Scientist: The target is a PaaD-like protein (DUF59) from Methanosarcinaceae: MRGDGTIVTKEEVIEVLKTCYDPEIPINIIDLGLVYGVEVERDRVQIKMTLTMPGCPMGELIIENVKRKVEAIEGVKEAKIELVWDPPWTPERISEEAMKRITK

The starting nanobody is: EVQLLESGGGEVQPGGSLRLSCAASGFTSSRYLDSWYRQAPGKQREWVSTIFSSGGISYAESVKGRFTISRDNAKNTLYLQMSSLRAEDTAVYYCATLAPDDEGGPTRIRLYWGQGTLVTVKP

Modelled complex:
Amino acid sequence: MRGDGTIVTKEEVIEVLKTCYDPEIPINIIDLGLVYGVEVERDRVQIKMTLTMPGCPMGELIIENVKRKVEAIEGVKEAKIELVWDPPWTPERISEEAMKRITK
Amino acid sequence: EVQLLESGGGEVQPGGSLRLSCAASGFTSSRYLDSWYRQAPGKQREWVSTIFSSGGISYAESVKGRFTISRDNAKNTLYLQMSSLRAEDTAVYYCATLAPDDEGGPTRIRLYWGQGTLVTVKP
């Protein structure tokens, strides 16, 4: 619970996730299409996401960075990251809106 | 101007092999990844395989063990070696490249597409 009594929102979590980047492709994990779902339950956040390929040696570091940044949001006590591989990530998962902004 | 041009498509018997090529030209920056996709008649385009600039490779489950992606950087050419071909592999095959958009700012990227090459596996 935050100082004004509000609960962290899914939108606030997504904005923080936009500050997390893939080490090989220089766009954030939201625009890259790595985040499959975000659920917020009071002070707990669950994030379902993938990586650009299985066996990425940077994968644990990416996940730990996501967890740290989301847990740094005021009112979040815990973030759990569920790493999934189905469906596999493909380059077409990059959002069309992000592609338009990036390519302007 | 960036262009991707696929070649090597054709007719093949079941169990046969075919090698697709994708010639890339006009890129002024490093590419982040190259991919193959395919689209069968009446179906949505599906991802086949990706090779990353780091050398990492991934495959769709339906082609794992039968298809091999590779890249010749000196020739700017992406390959797909297809073997043990089946009727369900019949499709137009497309290459795609994720790279900086030279007309954008330093954080801009774009997914570039070829025009496709047809692979037909006879029934």

Where do they meet?

Colleague: Numbering each chain sequentially, the site spans target loops Glu24 to Ile27 and Thr52 to Pro54, plus a partly helical stretch from Trp89 to Lys104. All three binder CDRs contribute, alongside framework residues. Structures and outcomes alike are computed, not measured.

Scientist: Binder Arg108 hydrogen-bonds to the target's Ile102 backbone and lies against Ile102 and Thr103; binder Ile109 meets Ile27 and Ile102. With R108F and I109Q, which way would predicted binding move?

Colleague: Downward, most likely. No reliable pose emerges. Losing either the hydrogen bond or the hydrophobic contact could be responsible.

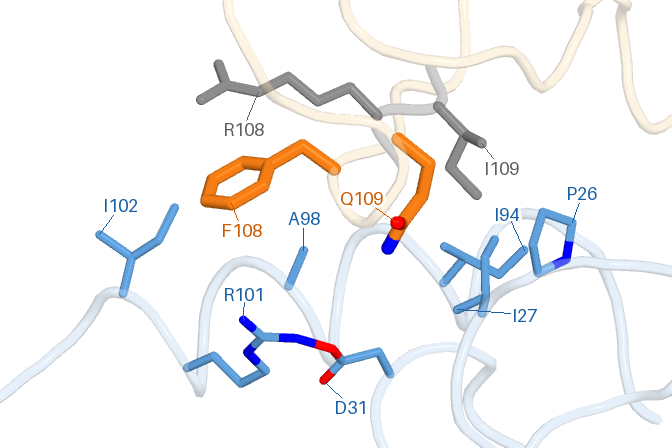
I109Q and R108F near target Ile27 and Ile102, with old side chains gray, new ones orange and target residues blue. Each close-up shows one of several predicted models, with close polar atoms joined by dashes; only those that persist from model to model count as bonds in the text.

Scientist: Binder Phe52 rests against target Thr52, Met53 and Trp89. Would F52Y with I109V be a step backward?

Colleague: Yes, predicted binding worsens, and the pose is uncertain. The added hydroxyl may suit that largely nonpolar patch poorly, or valine may lack reach.

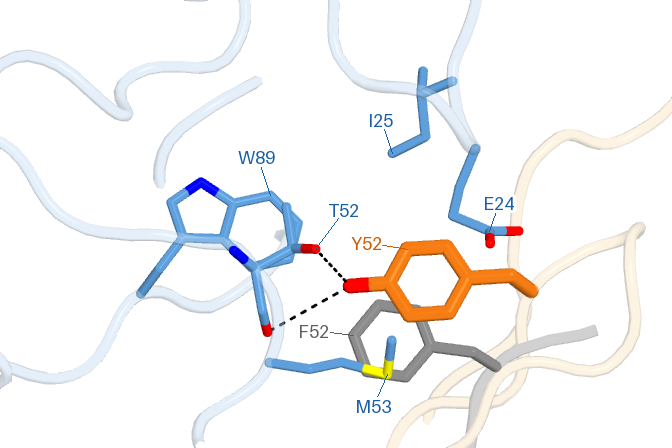
F52Y beside target Thr52, Met53 and Trp89.

Scientist: Binder Ser54 hydrogen-bonds to target Glu24, and Leu98 contacts target Ile25 and Ile94. Should S54G with L98P strengthen or weaken binding?

Colleague: They are predicted to weaken it greatly, leaving no dependable pose. Glycine removes the hydroxyl, while proline could distort CDR3.

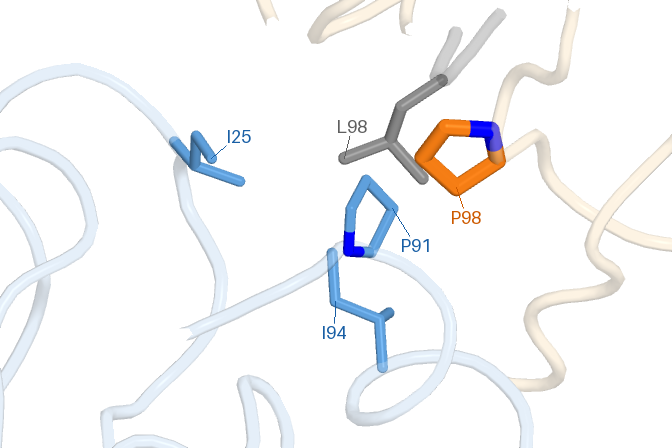
L98P beside target Ile25, Pro91 and Ile94.

Scientist: Binder Thr107 grazes target Ile102, which Arg108 also holds. Can T107M with R108Q out-bind the template, our best design so far?

Colleague: No, they tie in the prediction. Met107 brushes target Ala98, Gln108 has no lasting contact, and binder Arg45 loses its salt bridge to target Glu92. The pose shifts, perhaps compensating. The template stays.

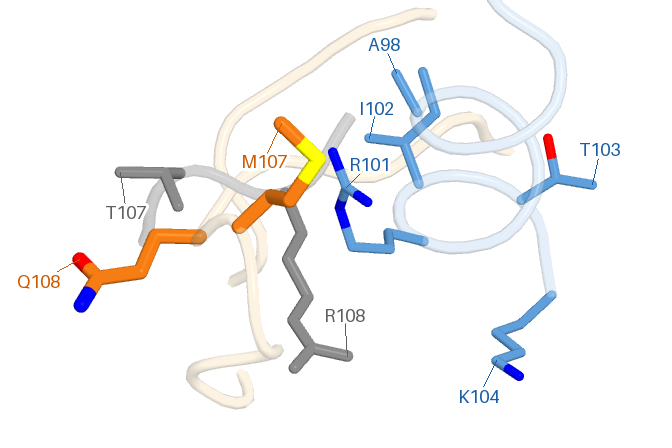
R108Q and T107M near target Ala98, Ile102 and Thr103.

Scientist: What verdict would you give S54D, replacing the serine bonded to target Glu24?

Colleague: Very unfavourable; predicted binding drops sharply, without a credible pose. Repulsion between neighbouring carboxylates is a plausible cause.

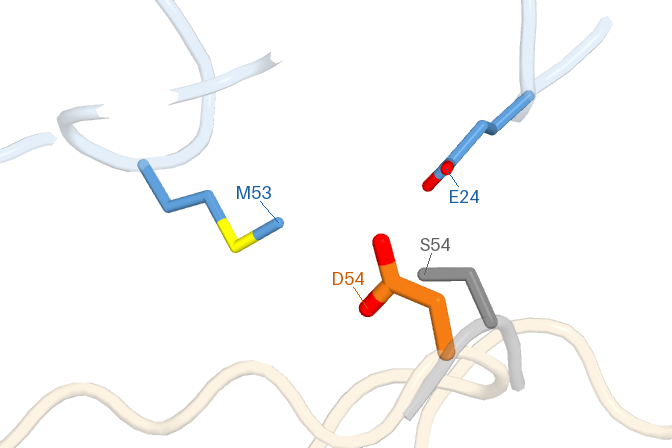
S54D beside target Glu24 and Met53.

Scientist: Binder Leu111 skims target Pro91, Glu92 and Met99. Say whether L111W, together with F52K, T107K and I109M, hurts or helps.

Colleague: The set hurts predicted binding, and its placement is unresolved. Lysine on Phe52's nonpolar patch may be costly, but no substitution is isolated.

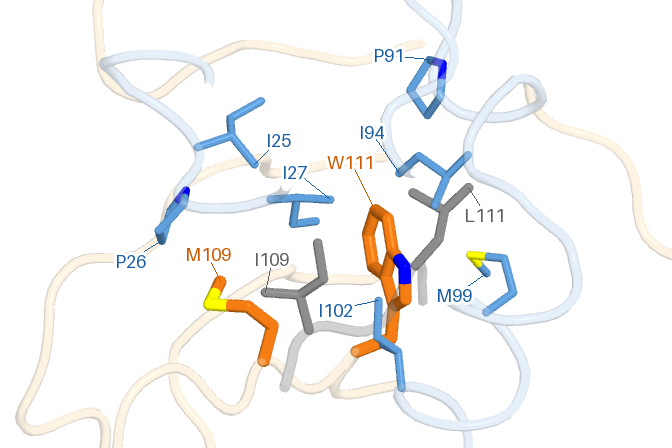
I109M and L111W near target Ile27, Pro91, Met99 and Ile102.

Scientist: Binder Arg110 just reaches target Met99. If the template acquires R110Y, T107L, I109E and L111M, where does binding go?

Colleague: Steeply downward, the prediction says, with no trustworthy pose. One suspect is the charge of Glu109 beside two target isoleucines.

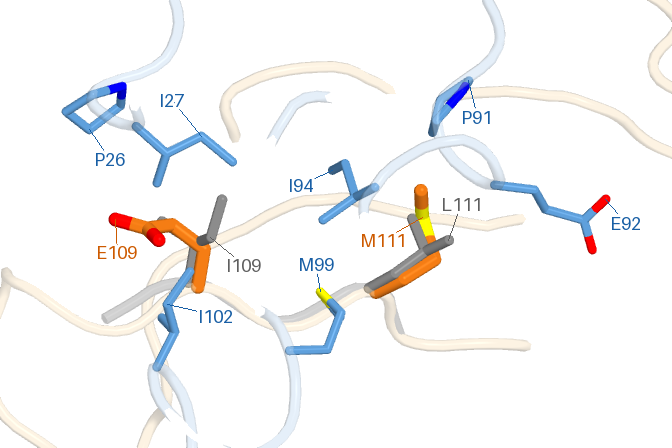
I109E and L111M laid onto the earlier design's pose, near target Ile27, Pro91, Met99 and Ile102.

Scientist: Binder Thr50 lightly touches target Pro91. Would T50G be a step backward?

Colleague: Yes, modelled binding worsens. Gly50 makes no stable contact, binder Phe52 loses target Trp89, and binder Arg108 and Ile109 stop packing against target Ile102. Threonine may support the surrounding interface.

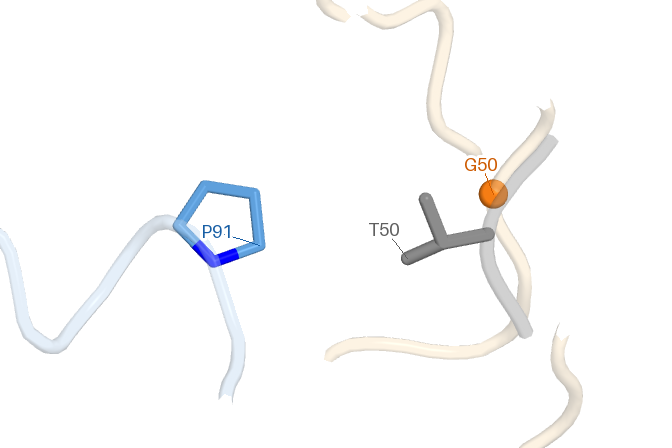
T50G beside target Pro91.

Scientist: Does L111W alone, replacing that loose contact with target Pro91, Glu92 and Met99, strengthen or weaken binding?

Colleague: It is predicted to strengthen it, and joins the template. Trp111 settles against target Pro91 and Met99, probably filling space leucine leaves open. Binder Trp47 gains packing with target Pro91 and Glu92, and its backbone hydrogen-bonds to Glu92. In exchange, binder Leu33 loses target Trp89 and Pro91, and Arg45's salt bridge goes.

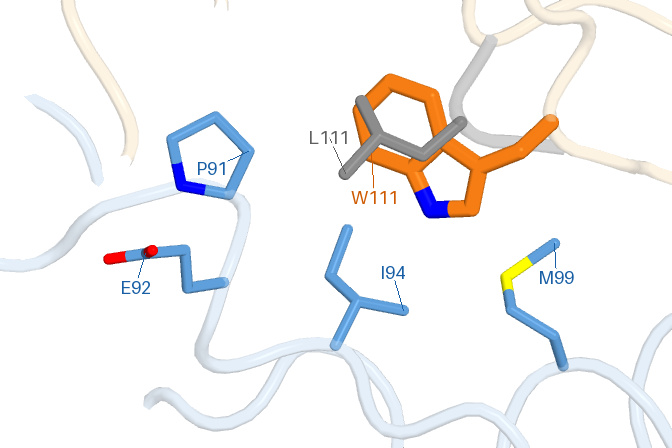
L111W near target Pro91, Glu92 and Met99.

Scientist: Can a variant with S54R, T107I, R110W and W111I out-bind this template? It replaces the new tryptophan, Glu24's serine partner, and two residues with only faint contacts.

Colleague: No, it is predicted to fall short. Yet Arg54 forms a salt bridge with target Glu24, and Trp110 covers target Ile102 through Lys104. Ile111 meets target Met99 and Ile102, with backbone hydrogen bonds to Ile102 and Lys104, while Ile107 sits free. Lost packing, including position 111's against Pro91, may outweigh these gains.

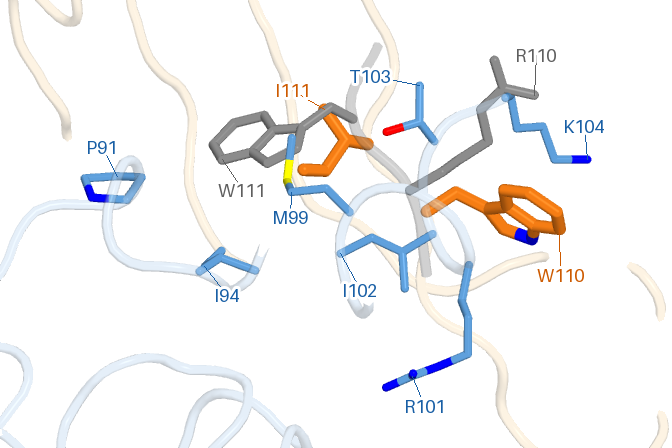
W111I and R110W near target Pro91, Met99, Ile102 and Lys104.

Scientist: Binder Ser30 has no regular partner, and Gly56 grazes target Met53. Your verdict on S30R with G56Y?

Colleague: Favourable; predicted binding rises, and both are kept. Tyr56 lies against target Met53 and Pro54, while Arg30 brushes Glu24. Binder Tyr32 and Leu33 gain target Ile25, and Leu33 regains Pro91, though Ser54's hydrogen bond disappears. The ring plausibly buries more nonpolar surface, but the credit belongs to the pair.

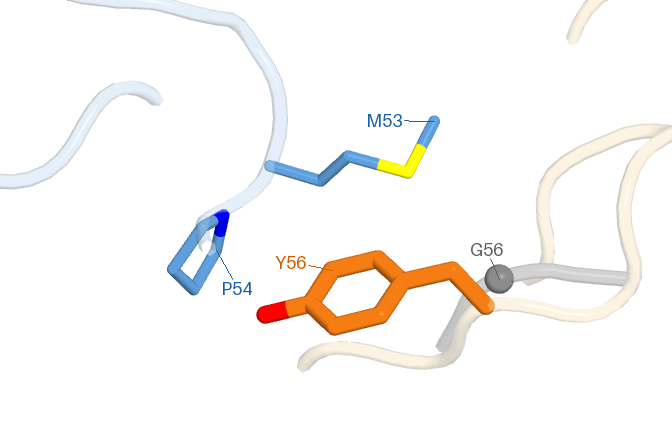
G56Y beside target Met53 and Pro54.

Scientist: Binder Thr50 now sits against target Pro91. Does T50W hurt or help?

Colleague: It hurts predicted binding badly, and no clear pose remains. Since glycine also loses, the space seems to suit a modest side chain.

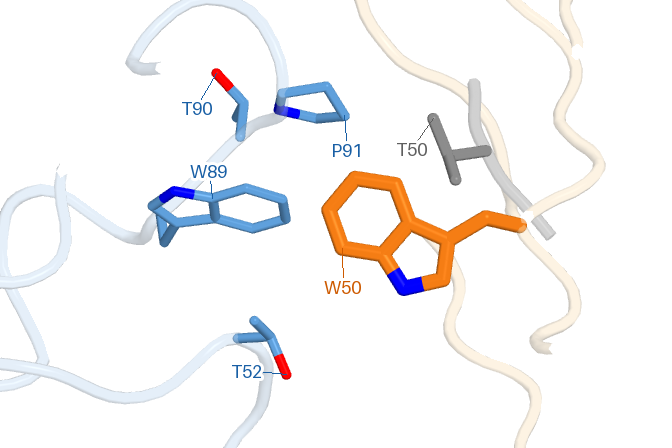
T50W near target Trp89, Thr90 and Pro91.

Scientist: Binder Ser29 and Pro106 lack steady partners; Ile109 now contacts target Pro26 and Ile27, and Trp111 still holds Pro91 and Met99. Where would S29G, P106E, I109L and W111L move binding?

Colleague: Far downward, by prediction. Gly29 stays free, Glu106 skims target Lys100, and Leu109 meets target Ile27 and Ile102. Leu111 keeps only Pro91, and binder Trp47 loses its earlier gains, although Arg45's salt bridge and Leu98's packing return. This resembles round nine reversed, suggesting the missing ring matters.

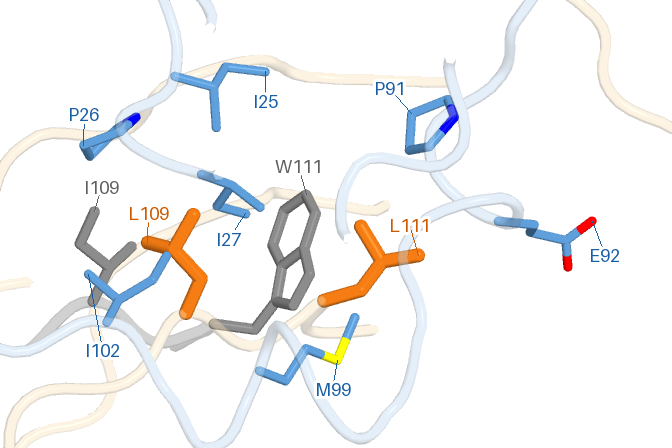
I109L and W111L near target Ile27, Pro91, Met99 and Ile102.

Scientist: Binder Phe52 retains target Thr52, Met53 and Trp89, while Ser54 only brushes Glu24 and Met53. Would F52W with S54K be a step backward?

Colleague: Yes, a large predicted one, with no settled pose. Both larger side chains could crowd this region.

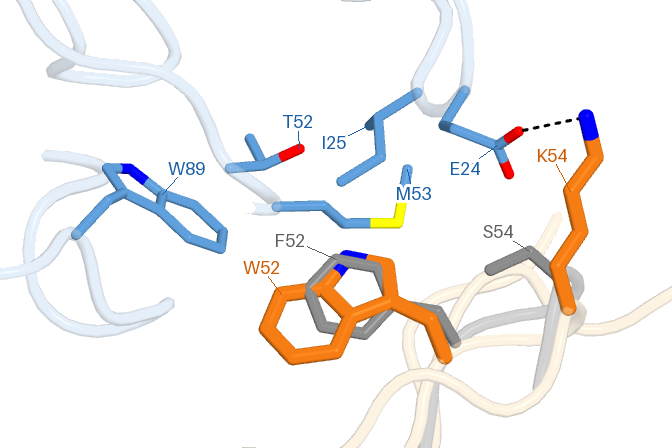
F52W and S54K near target Glu24, Thr52, Met53 and Trp89.

Scientist: Binder Pro100 has no consistent contact, Arg110 grazes target Thr103, and Ile109 and Trp111 sit as before. Do P100T, I109L, R110G and W111Y strengthen or weaken binding?

Colleague: They are predicted to strengthen it, and all four enter the template. Tyr111 contacts target Met99 and Ile102, forming backbone-to-backbone hydrogen bonds with Ile102 and Lys104, which Gly110 brushes. Leu109 keeps Pro26 and Ile27; Thr100 stays free. Binder Tyr32, Leu33 and Tyr112 gain target Glu24, Trp89 and Lys104, respectively. CDR3 may benefit from combining backbone pairing with aromatic packing, since similar pairing appears in round ten's losing isoleucine variant.

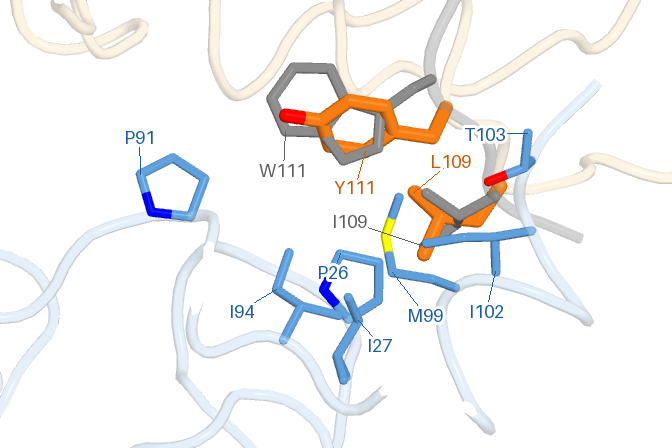
W111Y and I109L near target Pro26, Ile27, Met99 and Ile102.

Scientist: Binder Asp34, like Thr100, has no steady target partner. Can D34S and T100D, with L109V and G110Y at the contacts just described, out-bind the template?

Colleague: No, it is a predicted tie, so none is kept. Val109 preserves leucine's contacts, Tyr110 rests on target Ile102 and Lys104, Asp100 grazes target Pro26, and Ser34 stays free. Binder Glu103 gains a salt bridge to Lys104, but the template's bridge from Arg30 to target Glu24 breaks. These changes may cancel.

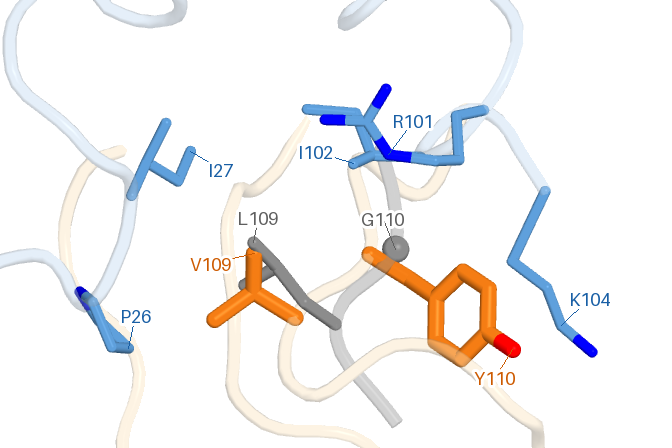
L109V and G110Y near target Pro26, Ile27, Ile102 and Lys104.

Scientist: What about R30G with Y111G, replacing Glu24's salt-bridge partner and the ring against target Met99 and Ile102?

Colleague: Strongly unfavourable; predicted binding plunges and the pose is unresolved. Lost charge pairing, lost packing and a floppier backbone could all contribute.

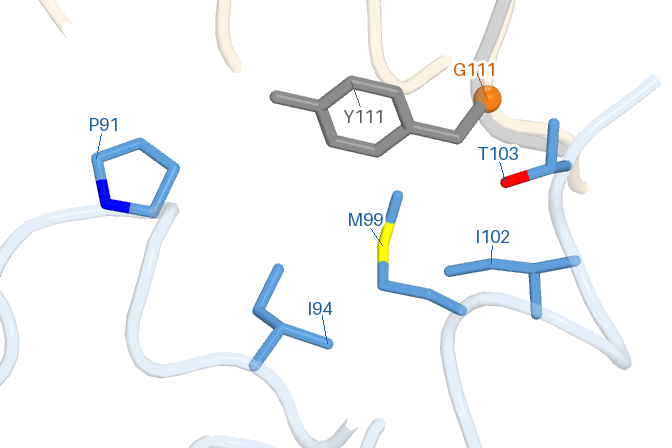
Y111G laid onto the earlier design's pose, near target Met99 and Ile102.

Scientist: Binder Leu33 contacts target Ile25, Trp89 and Pro91. Does L33F hurt or help, with S29G at a free position and L109V and G110Y again?

Colleague: Neither; predicted binding is about level, and the template stands. Phe33 and Val109 keep the same partners, Gly29 has none, Tyr110 again meets Ile102 and Lys104, and binder Ser54 gains target Met53. The contacts don't explain why the extra packing brings no benefit.

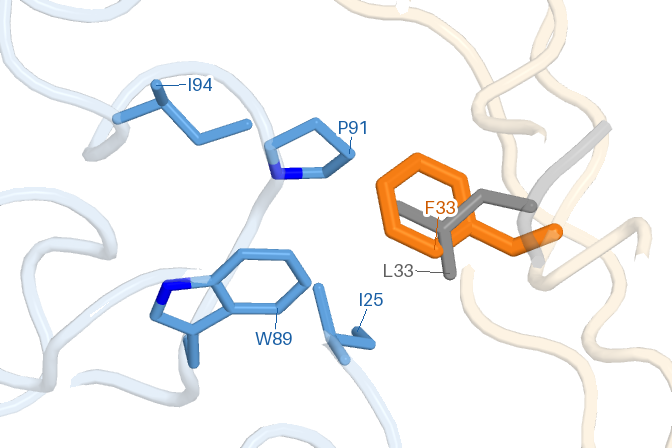
L33F beside target Ile25, Trp89 and Pro91.

Scientist: Which design is best overall?

Colleague: Round fifteen's, predicted to bind far better than the start, with a confidently modelled interface. It carries S30R, G56Y, P100T, I109L, R110G and L111Y: EVQLLESGGGEVQPGGSLRLSCAASGFTSRRYLDSWYRQAPGKQREWVSTIFSSGYISYAESVKGRFTISRDNAKNTLYLQMSSLRAEDTAVYYCATLATDDEGGPTRLGYYWGQGTLVTVKP

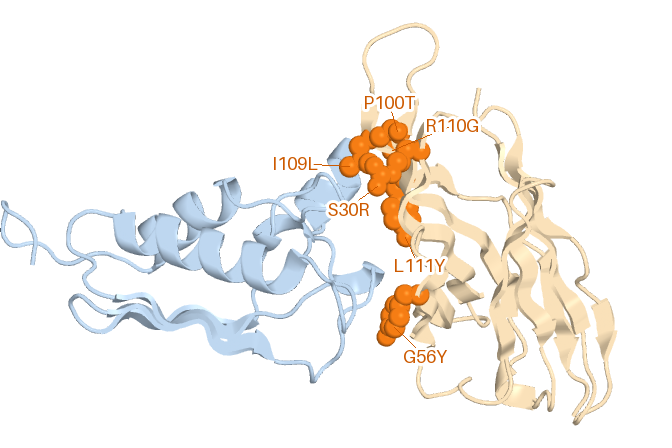
The final complex, with the target pale blue, the binder pale orange and side chains differing from the start as orange spheres.

Scientist: So what does this target want from a binder?

Colleague: The predictions favour broad hydrophobic and aromatic coverage. Binder position 111 does best with an aromatic ring against target Met99, the one gain isolated by a single substitution. In the best design, its backbone also pairs with target Ile102 and Lys104. Binder Phe52 and Tyr56 cover the target's Met53 loop, and framework Trp47 holds target Thr90 through Glu92. Binder Tyr32, a hydrophobic residue at 33 and an aliphatic one at 109 cover target Ile25 through Ile27, with binder Arg30 offering a positive charge to Glu24.

The predictions argue most directly against aspartate at binder position 54, and glycine or tryptophan at 50. With less certainty, because the substitutions come in groups, they also discourage replacing Phe52 or Ser54, putting proline at 98 or a polar residue at 109, and stripping the side chains from 30 and 111.